Biochemist: The target is an antibiotic biosynthesis monooxygenase from Alphaproteobacteria.

Its sequence: MGLHQDARYVVIFKSRIKPEVPGYYELADDLEQLAMDEFRCVARENFRNPNREGVSLSYWQSLDDIKAWKEAAKHRMAHKIGSERWYEDYALEICEIHRSYQMGDHDLG

The starting nanobody, numbered sequentially like the target: EVQLVESGGGLVQAGGSLRLSCVASGITSISNNMAWYRQPPGNERDWVATILRGVLLYADSVKGRFTVSRDNAKNTLYLQMNSLEPEDTATYYCWDFWRDIWGQGTLVTVSS

Folding the sequences together gives this model.
């Protein structure tokens, strides 16, 4: 969990998945790789607790890249497979990173 | 150039079976991320089934009656349709949703 110094934006995707989600992790992995390889996603971090609640963080340099990625992901997911089969609930926020620092950073910098 | 061609459609009586084929050309192996859709006459395309890295997903309306399989040596995705009903009448399409390539469709007509 380090800083992503080339990023200006973070997309926060919060979700609660259903108890059984066949295909979810497979597609999510493929989409994550696509974002990194072809849509200029800088980095991603994913967390999920034992109660099926999760957060996916993706880091980007521009809002245009995020928009292009969202369209590509929507297009590649049959809409009925994603929201109808995998999620109980979800929310998404797009945030601009104002300031970053980490443990051990020199405060004068 | 990657192309998908469906075949195997036709007229069948209710309760019958058909196997549809979707042959991919222009690549060495069929994609891991493929789907079957169908378009009933006068209606929108509806999702039927998906294969994701070998994980099989089916619409509730076809679960237990339809089975997806593939033959990598032939670059072919199959849809086995059993216990066909008149509401299964539609043009069936295969879709490589990773490359965003659709086949031309094959018509299935189920008579009562």
């Amino acid at each position: 969990m380090g800083l992503h110094q080339d990023a200006r934006y973070v997309v926060i995707f919060k979700s609660r998945i259903k108890p059984e989600v066949p295909g979810y992790y497979e597609l999510a992995d493929d989409l994550e790789q696509l974002a990194m390889d072809e849509f200029r996603c800088v980095a991603r971090e994913n967390f999920r607790n034992p109660n099926r609640e999760g957060v996916s963080l993706s880091y980007w340099q521009s809002l245009d890249d995020i928009k292009a990625w969202k369209e590509a992901a929507k297009h590649r997911m049959a809409h009925k497979i994603g929201s109808e089969r995998w999620y109980e609930d979800y929310a998404l926020e797009i945030c601009e990173i104002h300031r970053s620092y980490q443990m051990g950073d020199h405060d004068l910098g | 150039e990657v192309q998908l061609v469906e075949s195997g459609g036709g007229l069948v009586q209710a309760g019958g079976s058909l196997r549809l084929s979707c042959v991919a050309s222009g690549i060495t192996s069929i994609s891991n991320n493929m789907a079957w859709y169908r378009q009933p006459p006068g209606n929108e395309r509806d999702w039927v089934a998906t294969i994701l890295r070998g994980v099989l997903l089916y619409a509730d309306s076809v679960k237990g009656r339809f089975t997806v399989s593939r033959d990598n040596a032939k670059n072919t995705l199959y849809l086995q349709m059993n216990s066909l009903e008149p509401e299964d009448t539609a043009t069936y399409y295969c879709w490589d949703f990773w490359r965003d390539i659709w086949g031309q469709g094959t018509l299935v007509t189920v008579s009562s």

Structural biologist: All structures and binding effects here are computed predictions, untested by experiment.

Biochemist: Does replacing two binder residues, N33T and L57Y, help or hurt?

Structural biologist: Neither, as predicted, so the starting design remains our baseline. Threonine keeps the asparagine's hydrogen bond to target D30. Binder L57 lies against target P22 and I81, whereas the tyrosine, in a shifted pose, meets P22 and G23 and hydrogen-bonds to the G23 backbone. Gains and losses elsewhere may cancel out.

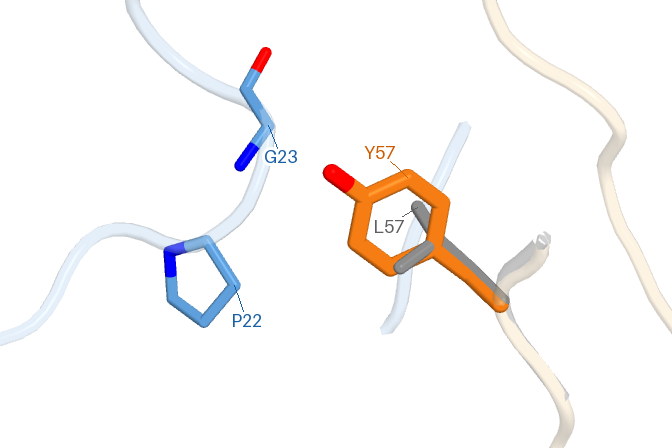
L57Y near target P22 and G23, with the old binder laid onto the new pose, the old side chain gray, the new one orange and target residues blue. Each close-up shows one of several predicted models, with close polar atoms joined by dashes; the text counts only contacts that most of the models share.

Biochemist: Is the V55S, F97Y variant an improvement over the baseline?

Structural biologist: No, it's a predicted step backward. Binder V55, in CDR2, rests on target P22, G23 and E26, while F97, in CDR3, only grazes target L27 and R76. Both replacements add polarity, but the variant can't be placed reliably, and I can't blame either one alone.

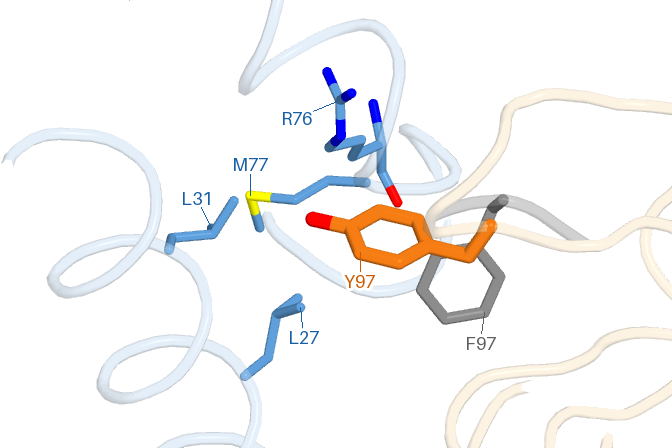
F97Y, laid onto the earlier pose, with target L27, L31, R76 and M77.

Biochemist: With Y58F and D100G, is binding tightened or loosened?

Structural biologist: Loosened, by the look of the prediction. Binder Y58 bonds to target R85 through its backbone, which phenylalanine could in principle still do. Binder D100 touches and hydrogen-bonds to target H75, and glycine removes that side chain while making CDR3 more flexible. That could be costly, but the replacements come together and yield no dependable pose.

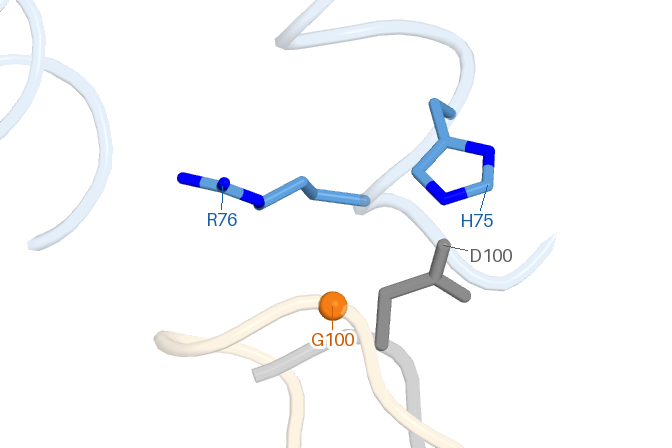
D100G beside target H75 and R76.

Biochemist: True or false: relative to the baseline, W98F would favor binding.

Structural biologist: False; modeled binding is about the same, and the baseline stands. Binder W98, in CDR3, sits against target D30, L31, L34 and R76. Phenylalanine trades packing on R76 for L27 and keeps the backbone hydrogen bond to R76, while binder F97 gains one too. A smaller aromatic ring seems sufficient.

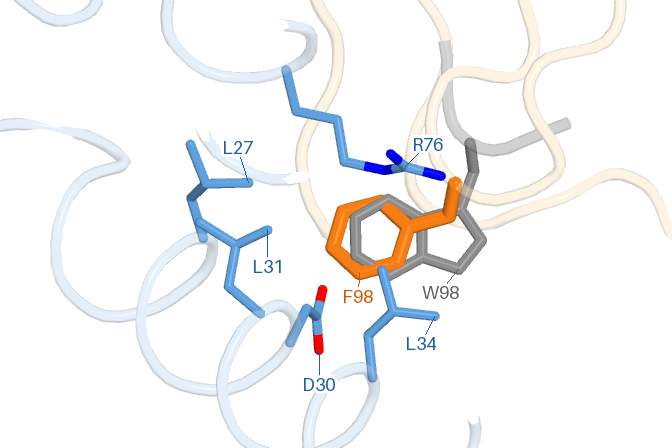
W98F among target L27, D30, L31, L34 and R76.

Biochemist: I need a binder at least as good as the baseline. Does the L57F variant clear that bar?

Structural biologist: No, it's predicted to fall short. The CDR2 leucine touches target P22 and I81, and with phenylalanine no convincing arrangement emerges. Size alone is a doubtful explanation, since tyrosine is tolerated here alongside N33T.

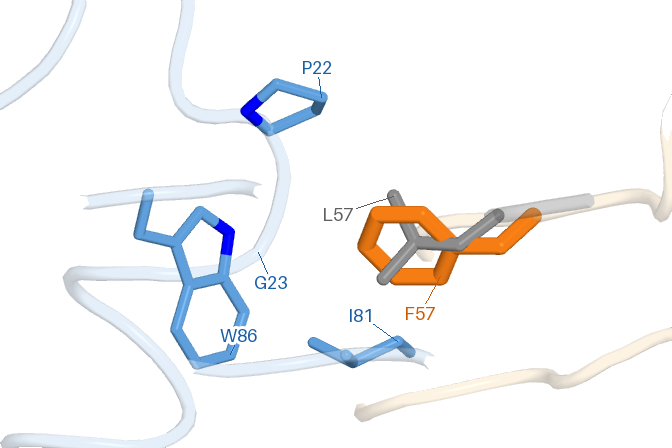
L57F with target P22, G23, I81 and W86.

Biochemist: Does combining R53I with W98F help or hurt?

Structural biologist: It hurts predicted binding. Binder R53, in CDR2, leans on target E26 and forms a salt bridge with D30, which isoleucine cannot make. The variant's placement is uncertain, but W98F alone is neutral, so I suspect the loss of a positive charge facing this acidic helix.

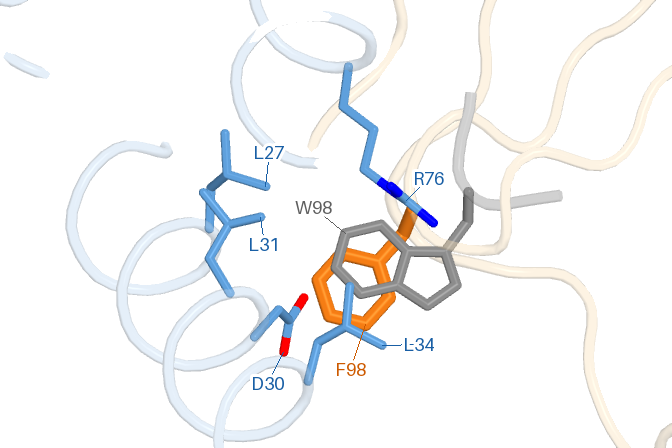
The W98F replacement of this pair, with target L27, D30, L31, L34 and R76.

Biochemist: Is the L52Y variant an improvement?

Structural biologist: No, it's a step backward in the models. Binder L52, in CDR2, nestles against target G23, L27 and W86. A longer ring tipped with a hydroxyl may fit that largely nonpolar spot poorly, though there's no trustworthy pose to show it.

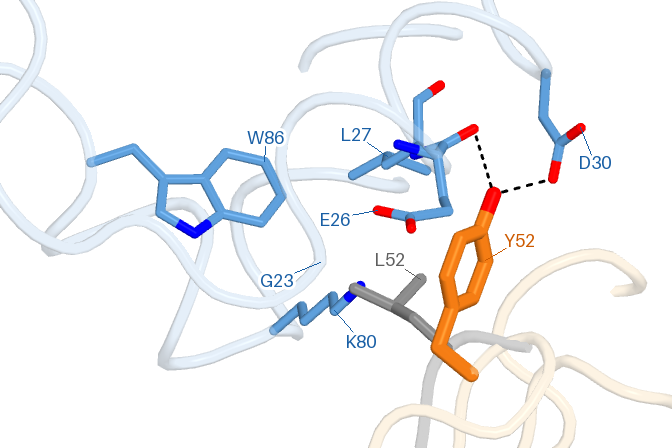
L52Y near target G23, E26, L27 and W86.

Biochemist: And with L52I, is binding tightened or loosened?

Structural biologist: Tightened, going by the prediction, and this becomes the baseline. Isoleucine keeps target L27 and W86 and exchanges G23 for E26, while binder W98 now reaches target L27 too. The side chain has the same size and greasy character, so branching nearer the backbone probably gives a better fit.

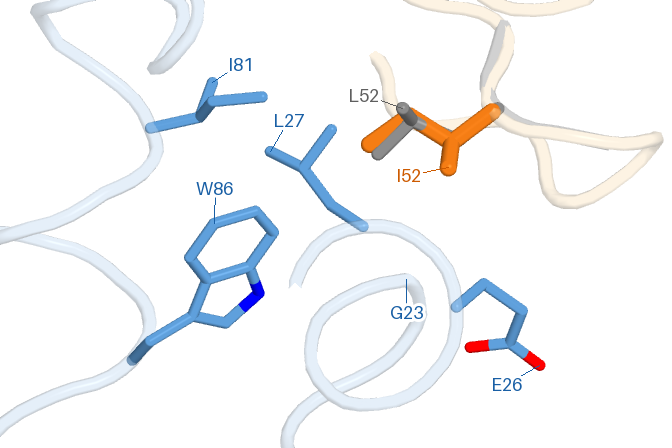
L52I with target G23, E26, L27, I81 and W86.

Biochemist: True or false: on this new baseline, W98F would favor binding.

Structural biologist: False; computed binding is essentially unaffected, so tryptophan stays. Either residue contacts target L27, D30, L31, L34 and R76 and makes a backbone hydrogen bond to R76. Binder F97 again picks up its own bond to target R76, without evident benefit.

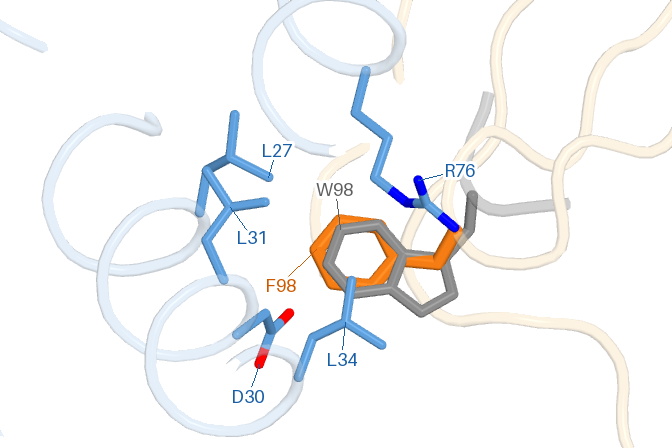
W98F in the L52I background, beside target L27, D30, L31, L34 and R76.

Biochemist: Does a variant with L57M and F97H at least match the baseline?

Structural biologist: No, its predicted binding falls far short. In this baseline, binder L57 rests on target P22, and binder F97 on target R76. Methionine is more flexible and histidine more polar, so either might weaken that packing, but no reliable complex shows what happens.

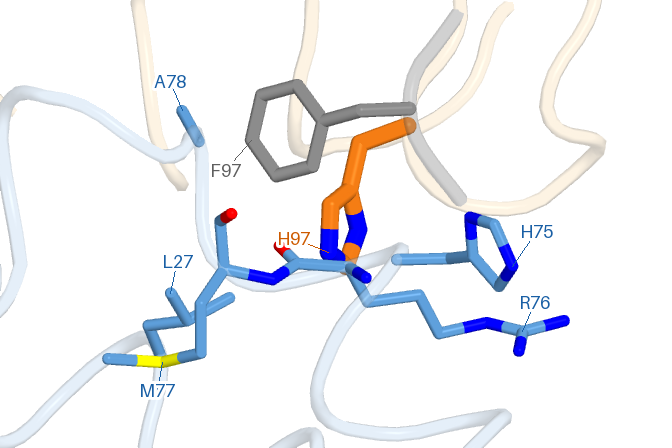
F97H, laid onto the earlier pose, near target L27, H75, R76 and M77.

Biochemist: Do N33R and F97Q together help or hurt?

Structural biologist: They're predicted to hurt badly. Binder N33, in CDR1, hydrogen-bonds to target D30. Arginine has a suitable charge for that partner but may be too long, and glutamine removes the binder's ring from target R76. With the pose unresolved, either could be responsible.

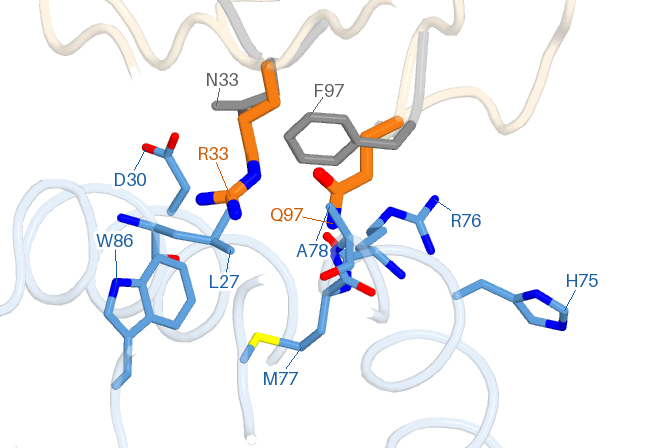
N33R and F97Q, laid onto the earlier pose, with target L27, D30, R76 and W86.

Biochemist: Is the L57H, Y58R variant an improvement over the baseline?

Structural biologist: No, it's a large step backward in predicted binding. Histidine puts a polar ring where the binder's leucine meets target P22. Arginine adds positive charge where the binder's backbone bonds to target R85, which might cause repulsion. Both ideas are inferences, as the variant finds no clear placement.

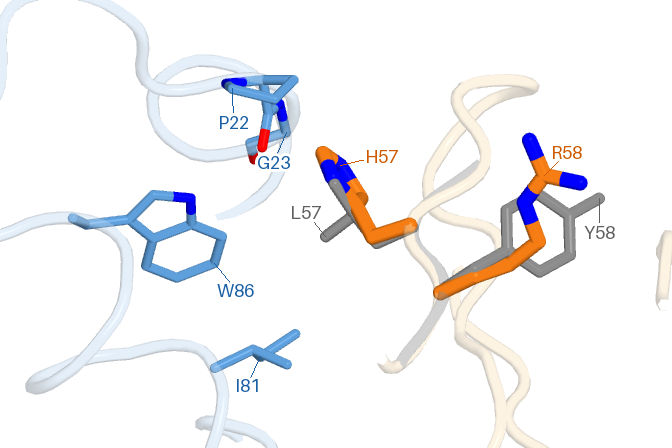
L57H and Y58R, laid onto the earlier pose, with target P22, G23, I81 and W86.

Biochemist: With T50K, is binding tightened or loosened?

Structural biologist: Greatly loosened, by the look of the models. The binder's small T50, in CDR2, lies against target I81. A long, charged lysine is probably hard to accommodate beside that hydrophobic side chain, although its own contacts can't be established.

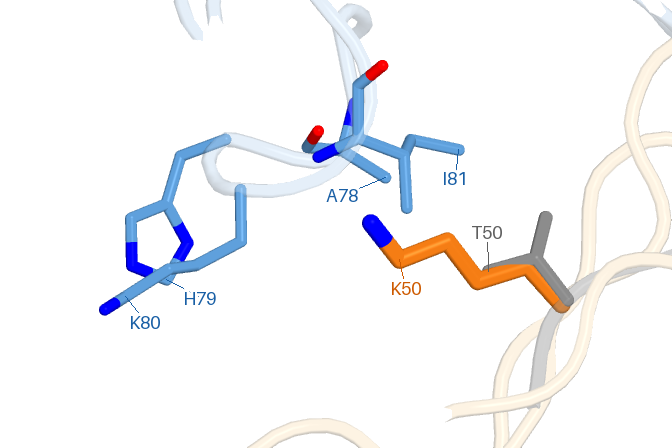
T50K, laid onto the earlier pose, near target A78, H79, K80 and I81.

Biochemist: True or false: N33L would favor binding.

Structural biologist: True, as modeled, and it joins L52I in the baseline. Leucine gives up the hydrogen bond to target D30 and only brushes L27, D30 and I81, but the pose shifts. In the binder's framework, Y37 gains a hydrogen bond to the backbone of target K80, and W47 settles against that lysine. Binder W95 also meets target R76. In exchange, binder W47, T50 and I52 lose contact with target R85, I81 and W86, respectively. The benefit may come more from this reseating than from leucine's own contacts.

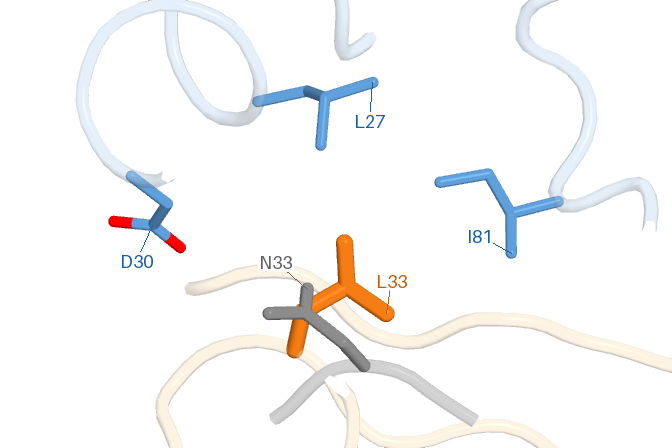
N33L with target L27, D30 and I81.

Biochemist: I need something at least as good as that. Does the F97W variant clear the bar?

Structural biologist: No, it's expected to fall short. Binder F97 now sits among target L27, D30, L31, L34 and R76, with a backbone hydrogen bond to R76. Tryptophan keeps all of that, and binder V55 gains target P22, so the contacts don't explain the decline.

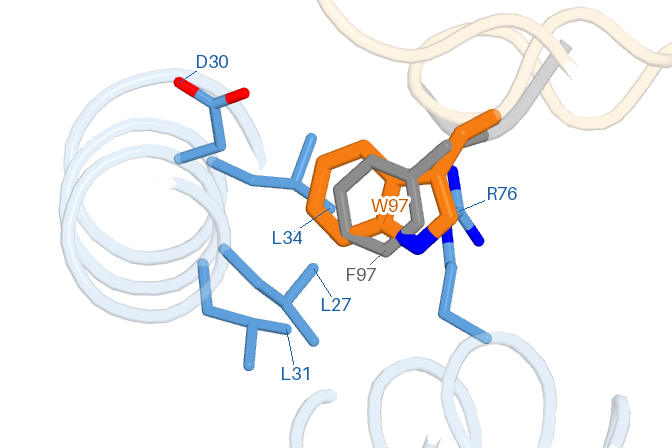
F97W among target L27, D30, L31, L34 and R76.

Biochemist: Does L57F help or hurt on the present baseline?

Structural biologist: It hurts predicted binding severely. The binder's leucine still touches target P22, and phenylalanine again leaves the pose in doubt. The same replacement losing in two backgrounds suggests that leucine's shape suits this target loop better.

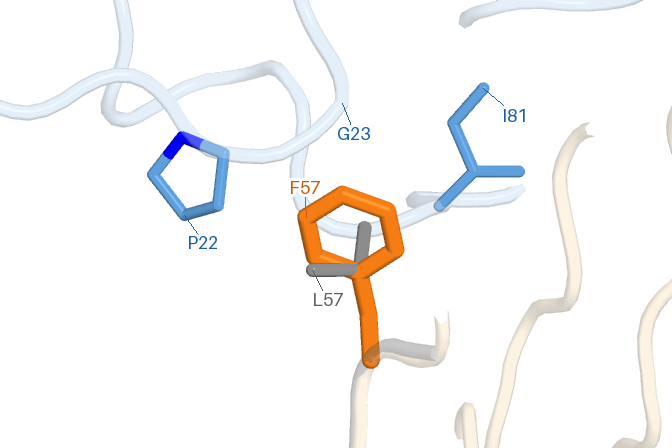
L57F, laid onto the earlier pose, beside target P22, G23 and I81.

Biochemist: Is the G54E, V55T variant an improvement?

Structural biologist: Yes, a predicted improvement, and both CDR2 replacements enter the baseline. Binder V55 lies against target G23 and E26, whereas the similarly shaped threonine has a hydroxyl and hydrogen-bonds to E26. Binder position 54 makes no consistent contact before or after. The new bond is a plausible cause, but nothing separates the two replacements.

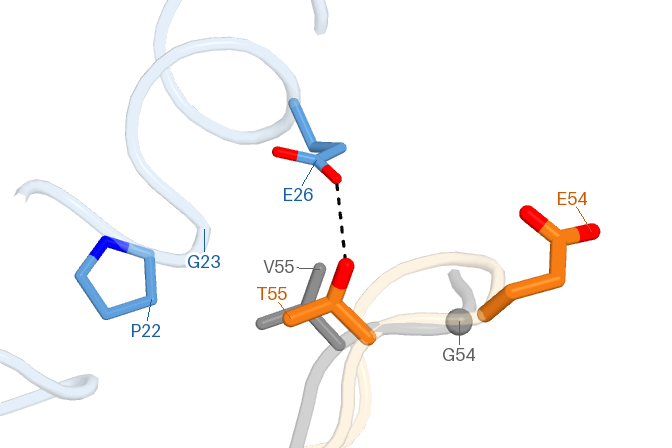
G54E and V55T with target P22, G23 and E26.

Biochemist: With T55V and L57R, is binding tightened or loosened?

Structural biologist: Much loosened, by the look of the prediction. Valine gives up the bond to target E26 and rests on P22 and G23. Arginine still touches target P22 and adds hydrogen bonds to the backbones of P22 and G82, while binder W98 loses target E38. The new bonds apparently don't compensate, though I can't divide the cost between the replacements.

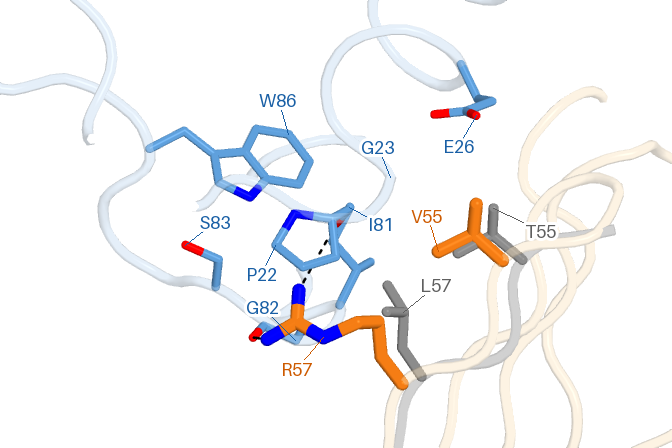
T55V and L57R near target P22, G23, E26 and G82.

Biochemist: Which design comes out best overall?

Structural biologist: The one carrying N33L, L52I, G54E and V55T. It's predicted to bind far better than the start, with a confidently modeled interface.

Its sequence: EVQLVESGGGLVQAGGSLRLSCVASGITSISNLMAWYRQPPGNERDWVATIIRETLLYADSVKGRFTVSRDNAKNTLYLQMNSLEPEDTATYYCWDFWRDIWGQGTLVTVSS

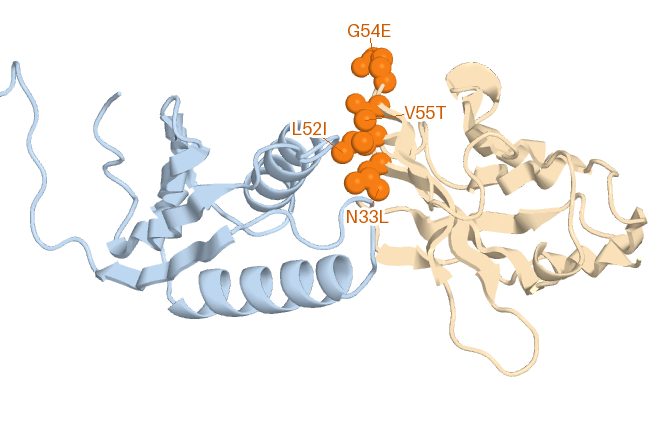
The whole final complex, with the target pale blue, the binder pale orange and side chains that differ from the start as orange spheres.

Biochemist: So what does this target want from a binder?

Structural biologist: The predictions favor hydrophobic packing bordered by polar partners for the target's acidic residues. Binder I52 covers target L27, binder F97 meets target L27, L31 and R76, and binder W98 lies along target Q33, L34, D37 and E38. Isoleucine is preferred at 52 and phenylalanine at 97, while 98 accepts tryptophan or phenylalanine, at least before N33L shifts the pose. Alongside, the models favor a positive R53 on the binder for target D29 and D30, and T55, introduced together with E54, for target E26.

Around target H79, K80 and I81, the binder uses leucine at 33, a small threonine at 50, and the aromatics Y37, W47, W95 and W102. Binder D100 pairs with target H75 and R76, and binder L57 covers target P22.

The predictions argue against lysine at binder position 50, tyrosine at 52, phenylalanine at 57 and tryptophan at 97. Less certainly, because the evidence comes from paired replacements, they also discourage removing R53 or D100, making 97 more polar, or putting methionine, histidine or arginine at 57.